Antibody variants against a Nocardia YbaB/EbfC family protein

A tyrosine stands out from a strand of the target, a YbaB/EbfC family DNA-binding protein from Nocardia, and both chains of an antibody Fv meet it. Beside it runs a proline-containing loop, with charged helices nearby. All structures and binding outcomes here come from computation, and none has been measured.

Target: MTEDLDRLAHRVAELNAAVGEVRGTSYSPDGSVHIEVDIYGAITRLRLNEFAMEHGPERFAELIIDCHDRAHAAAVIDARSAYESVRAQQDSRGIR

Starting antibody: VH: QVELVQSGAEVKKPGESLKISCKGSGYTFKGGPIGWVRQAPGKGLEWMGEIVTSDGITEYSPSFQGQVTISADKSISTAYLQWSSLKASDTAMYYCARSSDDLFALAYWGQGTLVTVSS VL: DIALTQPASVSGSPGQSITISCTGTSSDVGGLDDFSWYQQHPGKAPKLMIYEDSKRPSGVSNRFSGSKSGNTASLTISGLQAEDEADYYCSSWDIRHQRTVFGGGTKLTVL

The predicted pose of the binder on its target:
Amino acid sequence: MTEDLDRLAHRVAELNAAVGEVRGTSYSPDGSVHIEVDIYGAITRLRLNEFAMEHGPERFAELIIDCHDRAHAAAVIDARSAYESVRAQQDSRGIR
Amino acid sequence: QVELVQSGAEVKKPGESLKISCKGSGYTFKGGPIGWVRQAPGKGLEWMGEIVTSDGITEYSPSFQGQVTISADKSISTAYLQWSSLKASDTAMYYCARSSDDLFALAYWGQGTLVTVSS
Amino acid sequence: DIALTQPASVSGSPGQSITISCTGTSSDVGGLDDFSWYQQHPGKAPKLMIYEDSKRPSGVSNRFSGSKSGNTASLTISGLQAEDEADYYCSSWDIRHQRTVFGGGTKLTVL
């Protein structure tokens, strides 16, 4: 019981760590906006180049929103891949 | 008006270096990345990589990472594709291309540079 | 990794409609963004015909239309004409790897 719970807790922690380390990135088509996010969509890095301010405020906001959406989609896709990879390794160790 | 003009055709021997160019006119070069696309004779289009000309950040396809160097000189609105040692398999048409400011689609294409590497 | 699969060739007679398909791999479903289509005549640079799945650039005939369902994009050419004989490439943005992907190309023959 206690050893089985400890093994389960370790497997869950390993999965959570792998998924939680994932970052997604994207840039706008014109290269003026570059965003990095975690799996929850929180911005962990934002870079604007010298031409970013040449957009009007509404166009600039659209670029940021679209870039954020793509970065988050990339993070989610990579999180699924990371989860499946660690899961497969854990199953291989358990089955032996 | 967006225009991309590439350097002329090249005939080279294996082992030689080469640097080809793509000059943008006016507003093309300022805002967006310039990409390079390879087309081997009778084959399809292959995206090689791109450079964001404003800050020099490059992205390469895995197939071309370490095989070519993409660079730019913003002061003369020119992007470059460079080999340190050409192979016969580098024989192809090379296009530069870029998007408009709000698209990933490649709206503007250079005329192409034919590179022939004699084995 | 994402690949875009196109038929190697399609053919049609003048006046007919034809459709060229472009399908992303199932292993990365949802990892593709906007689809685009390029026309290339022999010895010429590619020309953008469709962007953002279904939009036409200025100067492109309304005989060309695009659509998307899931990871499959379609280019339809109505009222087929001799000058439509060319190679056609689909392309999409790989969200995960932040790069352009091209399909293998489709040769259109007008009989």

Antibody residues carry H: (heavy chain) or L: (light chain), and target residues have no prefix. Numbering is sequential along each chain.

At the start, H:E50, L:W93 and L:Q98 surround the tyrosine, Y27, while H:F104 lies against S28, P29 and R70. Salt bridges include H:D55 to R47, H:D102 to R59 and L:R96 to D78. Each variant is made from the template, meaning the best design so far.

1. True or false: H:I57K weakens binding? Prediction: False; binding hardly shifts. The CDR-H2 isoleucine only grazes R47, and lysine only grazes Y27, so neither seems to contribute much from this peripheral position. The template keeps isoleucine.

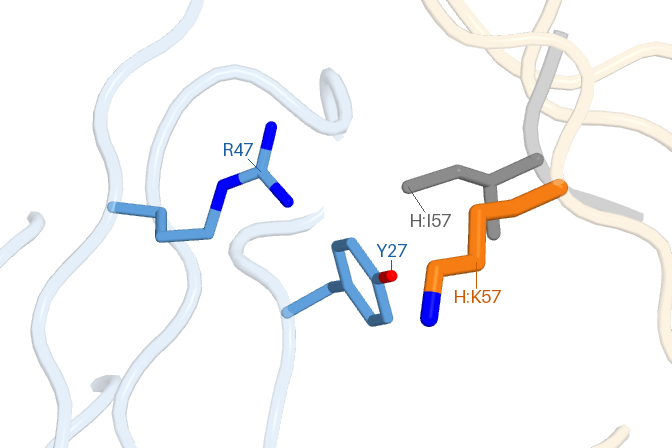
H:I57K near Y27 and R47, with the old side chain gray, the new one orange and target residues blue. Dashes in these pictures mark polar contacts in a single prediction; the text follows the consensus of the predictions, so the two can differ.

2. Would you expect H:G31R/H:F104Y/L:Q98N to help the antibody engage the target? Prediction: Yes, it should help. In CDR-H1, glycine merely brushes D30 and G31, whereas arginine reaches E54 for a salt bridge. In CDR-H3, tyrosine keeps the phenylalanine's packing and adds a hydrogen bond to the Y27 backbone. In CDR-L3, asparagine preserves hydrogen bonding to T25 but rests against Y27 instead of bonding to its backbone. L:D33 also pairs with R70. The three mutations cannot be credited separately, and all enter the template.

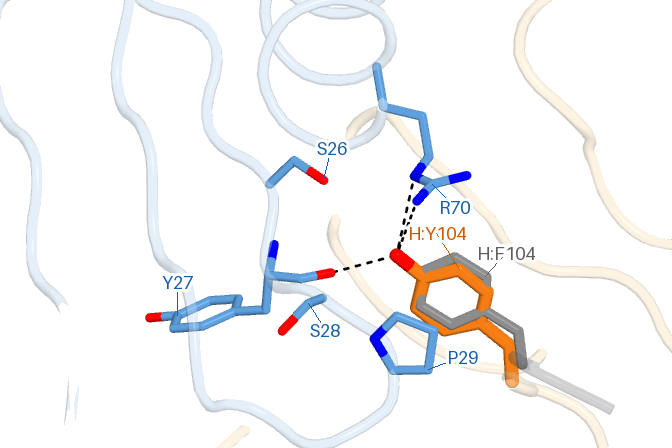
H:F104Y with Y27, S28, P29 and R70.

3. Does H:V52S/H:I57E/L:N98Y bind less well than the template? Prediction: Yes, far less well. In the template, H:V52 sits against G31, H:I57 grazes R47 and L:N98 bonds to T25. The variant cannot be placed reliably, so its contacts are unknown. A bulky tyrosine may crowd the strand, but either CDR-H2 mutation could also be responsible.

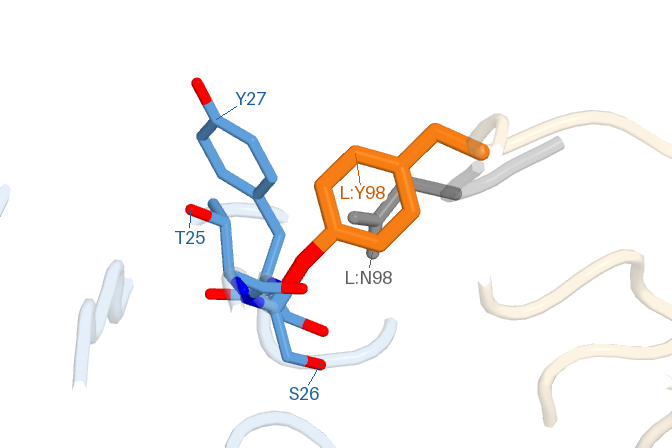
L:N98Y with T25, S26 and Y27.

4. What effect does H:Y104F have on affinity? Prediction: None that is discernible. Phenylalanine still lies against P29 and R70, although the Y27 backbone bond, the S28 contact and the bridge from L:D33 to R70 disappear. This suggests that the ring matters more than its hydroxyl. The template retains tyrosine.

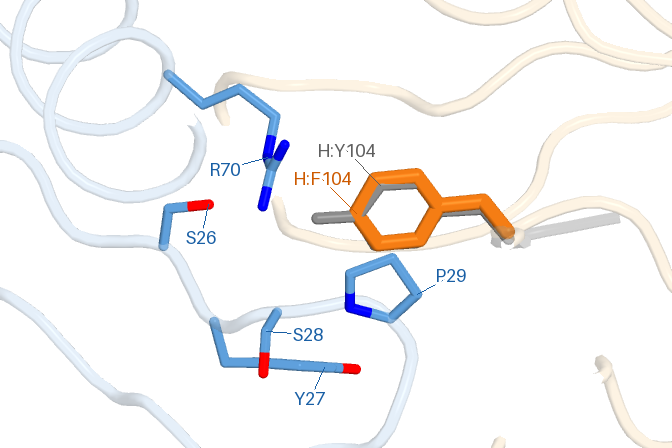
H:Y104F with Y27, S28, P29 and R70.

5. How does predicted affinity change with H:D55K/H:L103Y/L:N98I? Prediction: It falls steeply. The mutations remove an aspartate paired with R47, a leucine skimming P29 and an asparagine bonded to T25. No dependable model of the complex emerges. Lysine might repel R47, and isoleucine's side chain cannot hydrogen-bond, but the blame cannot be assigned to one mutation.

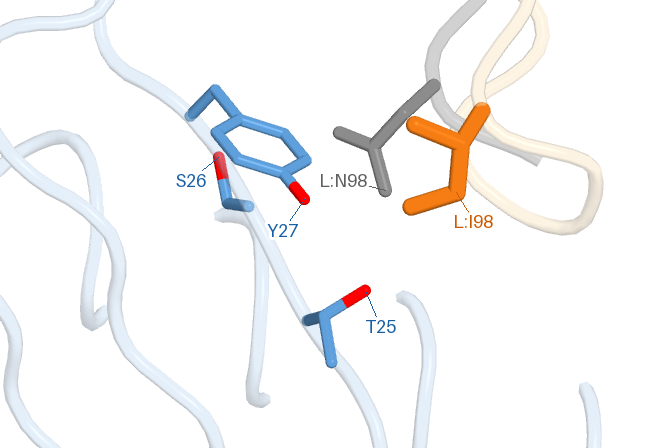
L:N98I, laid onto the template's pose, with T25, S26 and Y27.

6. True or false: L:N98V makes the antibody a weaker binder? Prediction: True, it becomes weaker. Valine keeps the contact with Y27 but loses the hydrogen bonds to T25's side chain and backbone. Nearby, L:W93 replaces L:I95 against R70. The strand appears to prefer a polar partner here to a purely hydrophobic one.

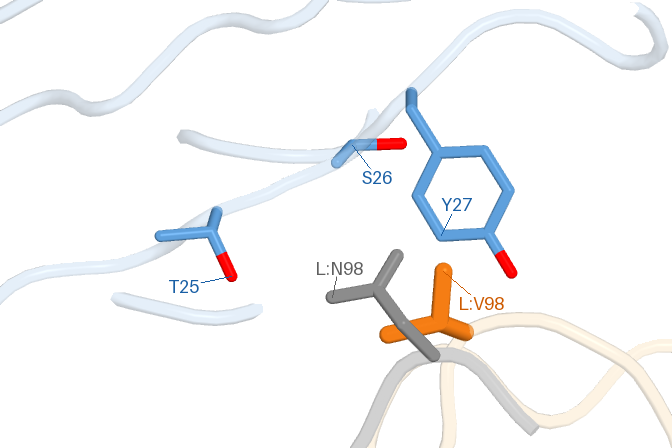
L:N98V beside T25, S26 and Y27.

7. Should H:Y104Q help the antibody engage the target? Prediction: No, it should hinder engagement. Glutamine retains only P29, giving up S28, R70 and the Y27 backbone bond. A flexible amide is probably a poor substitute for a flat ring that spans both the proline and the arginine.

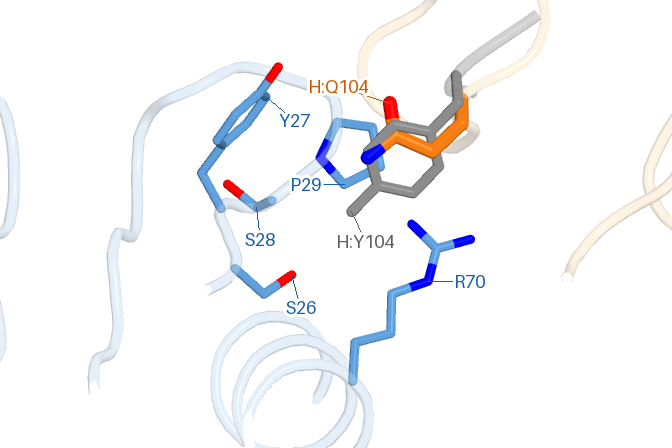
H:Y104Q with Y27, S28, P29 and R70.

8. Does H:R31S bind less well than the template? Prediction: Yes, less well. Serine settles against F51 and the bridge to E54 is gone. H:G32 and H:D101 gain contacts with D30, while H:V52 leaves G31 and L:I95 leaves R70. Arginine seems to offer something that little serine cannot, though with so much shifting it need not be the bridge.

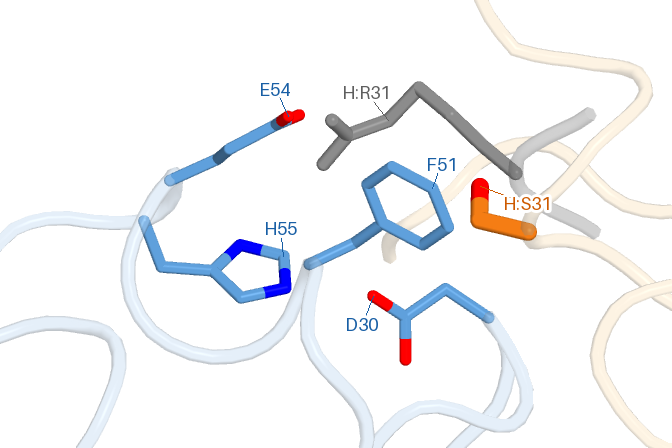
H:R31S among D30, F51, E54 and H55.

9. What does H:R31G do to affinity? Prediction: Affinity decreases. Glycine makes only glancing contact with D30, N49 and F51, and packing is lost between H:V52 and G31, H:S54 and F51, and L:N98 and Y27. Neighboring H:K30 takes over the bridge to E54, so pairing that glutamate is apparently not enough.

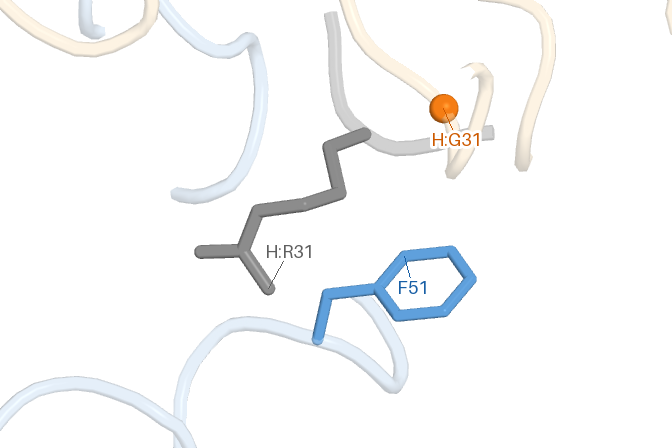
H:R31G near F51, with the template laid onto the variant's pose.

10. Which way does predicted affinity move with L:I95Q? Prediction: It falls. The CDR-L3 isoleucine leans on R70, and glutamine does likewise while adding a hydrogen bond to it. The contacts alone do not explain the decline. Perhaps the new bond fails to repay the cost of taking an amide out of water.

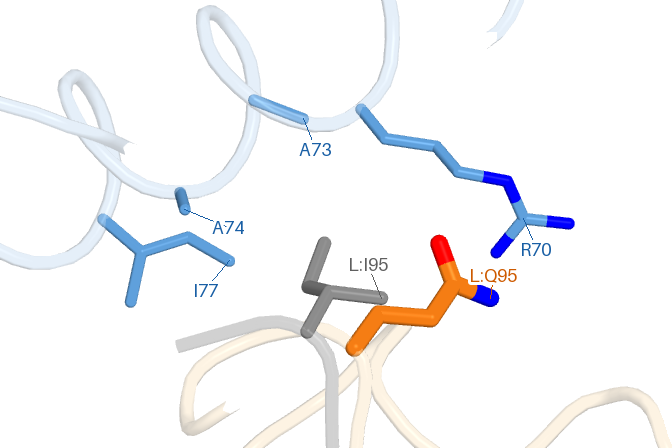
L:I95Q facing R70, A73, A74 and I77.

11. True or false: H:R31M weakens binding? Prediction: True, binding weakens. Methionine cannot pair with E54 and scarcely reaches D30, while L:I95 slips off R70. Length without a polar end seems insufficient at this position, and arginine stays in the template.

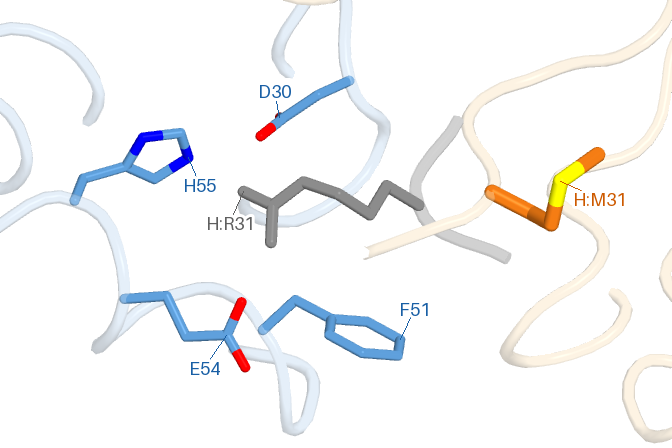
H:R31M among D30, F51, E54 and H55.

12. Would you expect H:R31H to help engagement? Prediction: No, engagement seems unaffected. Histidine exchanges the E54 bridge for contact with F51, and H:D101 meets D30. Serine also touches F51 yet fares worse, so histidine's larger, polar ring may compensate where a small side chain cannot. The template is unchanged.

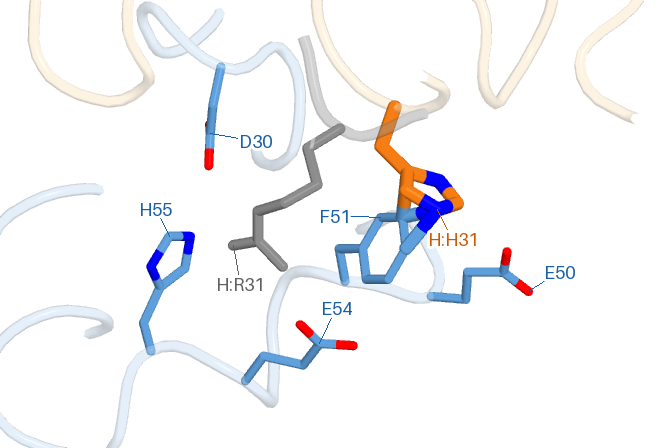
H:R31H among D30, E50, F51, E54 and H55.

13. Does H:S99K bind less well than the template? Prediction: No, it binds better. This CDR-H3 serine hardly reaches P29, whereas lysine rests against it. No salt bridge appears, so the gain plausibly comes from lysine's hydrocarbon stem covering the proline ring. H:S99K joins the template.

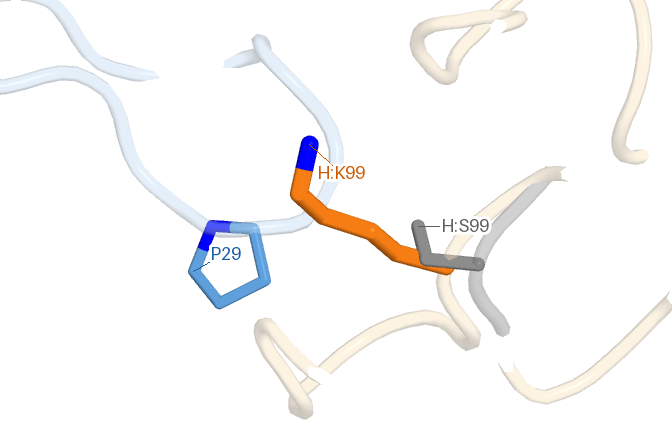
H:S99K beside P29.

14. How does H:S100D/L:G30N/L:N98S affect affinity? Prediction: Affinity decreases sharply. H:D100 stays at the fringe of P29, and L:N30 at the fringe of I77. L:S98 keeps Y27 but loses the bonds to T25. H:Y104 gains a bond to R70, while H:D101 comes close to the like-charged D30. Extra negative charge near that loop and the lost T25 bonds are both plausible causes, but neither is isolated.

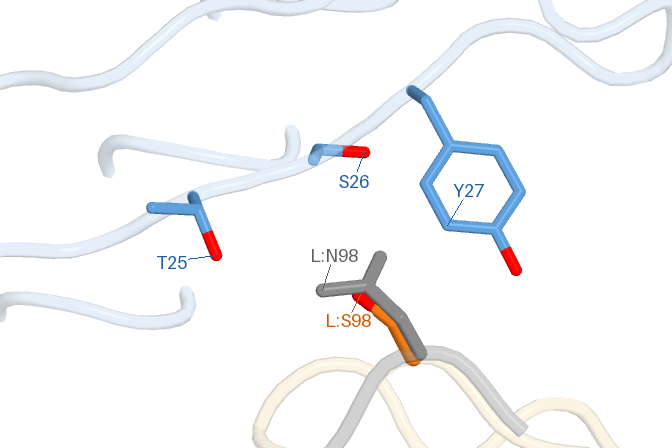
L:N98S with T25, S26 and Y27.

15. What change in predicted affinity follows H:L103Y? Prediction: It rises. Like leucine, tyrosine at this CDR-H3 position only skims P29. Elsewhere, H:D101 presses against D30 despite their shared charge, and H:V52 leaves G31. These contacts do not account for the gain. H:L103Y is carried into the template.

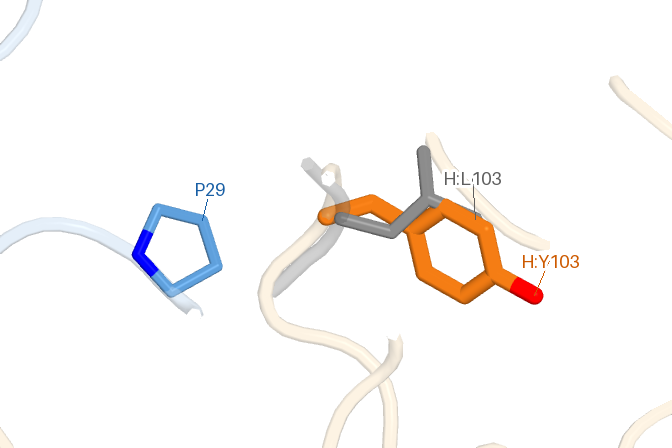
H:L103Y beside P29.

16. True or false: H:E50D/L:G30E/L:N98S gives a weaker binder? Prediction: False; binding barely shifts. The shorter H:D50 still hydrogen-bonds to Y27 but no longer lies against it, and L:S98 again gives up T25. In CDR-L1, where glycine only grazes I77, glutamate rests on it and forms a salt bridge with R80. Gains and losses may cancel, and the template stands.

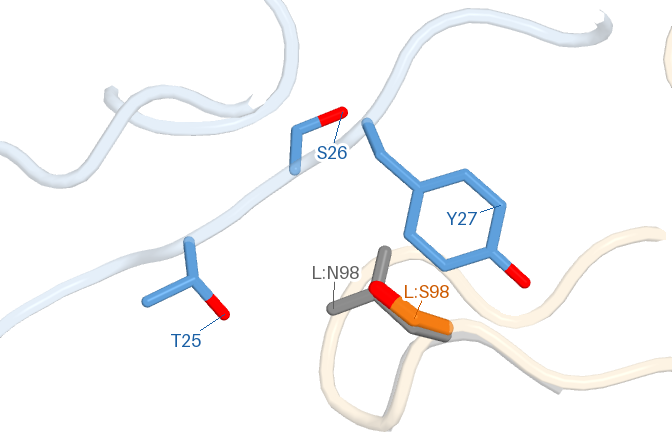
L:N98S alongside T25, S26 and Y27.

17. Would H:K30R/H:R31N/L:D33H help the antibody engage the target? Prediction: No, engagement looks much the same. H:R30 keeps lysine's contact with F51 and takes up the E54 bridge, while H:N31 just brushes D30 and F51. L:H33 loses the bridge to R70, and H:V52 returns to G31. One arginine may partly stand in for the other, although the mutations cannot be judged separately. None is kept.

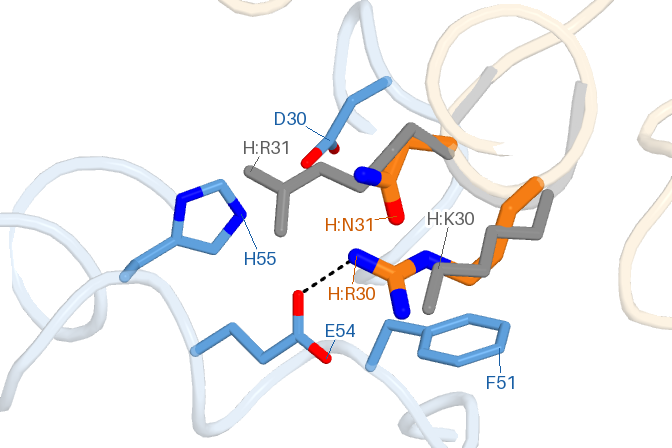
H:K30R/H:R31N among D30, F51, E54 and H55.

18. Does H:S54T/H:S100E/H:Y104V bind less well than the template? Prediction: Yes, much less well. Threonine preserves serine's bond to N49 and its contact with F51, and H:E100 remains marginal to P29. Valine holds only P29, losing Y27, S28 and R70. The missing ring is a likely contributor, given H:Y104Q, though another acid near D30 may add to the damage.

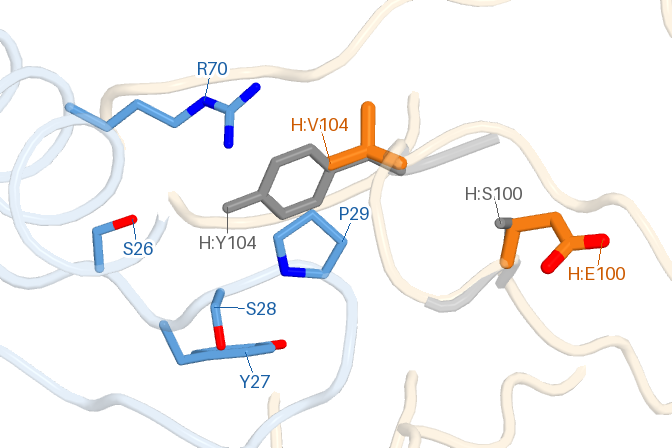
H:S100E/H:Y104V with Y27, S28, P29 and R70.

The best design overall is variant 15, which carries H:G31R/H:S99K/H:L103Y/H:F104Y/L:Q98N. It is predicted to bind far better than the starting antibody, and its interface is modelled with confidence.

Final antibody: VH: QVELVQSGAEVKKPGESLKISCKGSGYTFKRGPIGWVRQAPGKGLEWMGEIVTSDGITEYSPSFQGQVTISADKSISTAYLQWSSLKASDTAMYYCARKSDDYYALAYWGQGTLVTVSS VL: DIALTQPASVSGSPGQSITISCTGTSSDVGGLDDFSWYQQHPGKAPKLMIYEDSKRPSGVSNRFSGSKSGNTASLTISGLQAEDEADYYCSSWDIRHNRTVFGGGTKLTVL

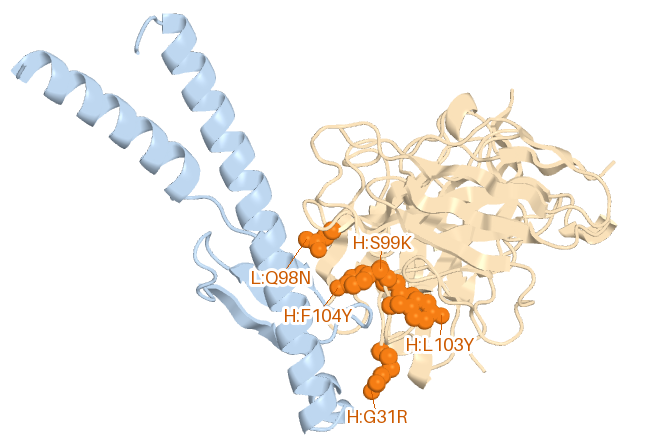
The whole final complex, with the target pale blue, the antibody pale orange and side chains that differ from the start as orange spheres.

What does this target want from a binder? The predictions favor close coverage of the strand and loop from T25 to P29. That means an aromatic ring at H:104 across P29 and R70, lysine at H:99 against P29, and an amide at L:98 bonding to T25, with H:E50 and L:W93 flanking Y27. They also favor arginine or histidine at H:31 near F51 and E54, hydrophobic isoleucine over glutamine at L:95, and tyrosine at H:103 for reasons the contacts leave open. Salt bridges from H:D102 to R59, L:D33 and L:D34 to R70, and L:R96 to D78 complete the modelled interface, though none of these residues is mutated alone.

The predictions argue against removing the ring at H:104, placing a hydrophobic side chain at L:98, or using glycine, serine or methionine at H:31. Acids at H:100 and a charge reversal at H:55 also deserve caution, although they appear only alongside other mutations.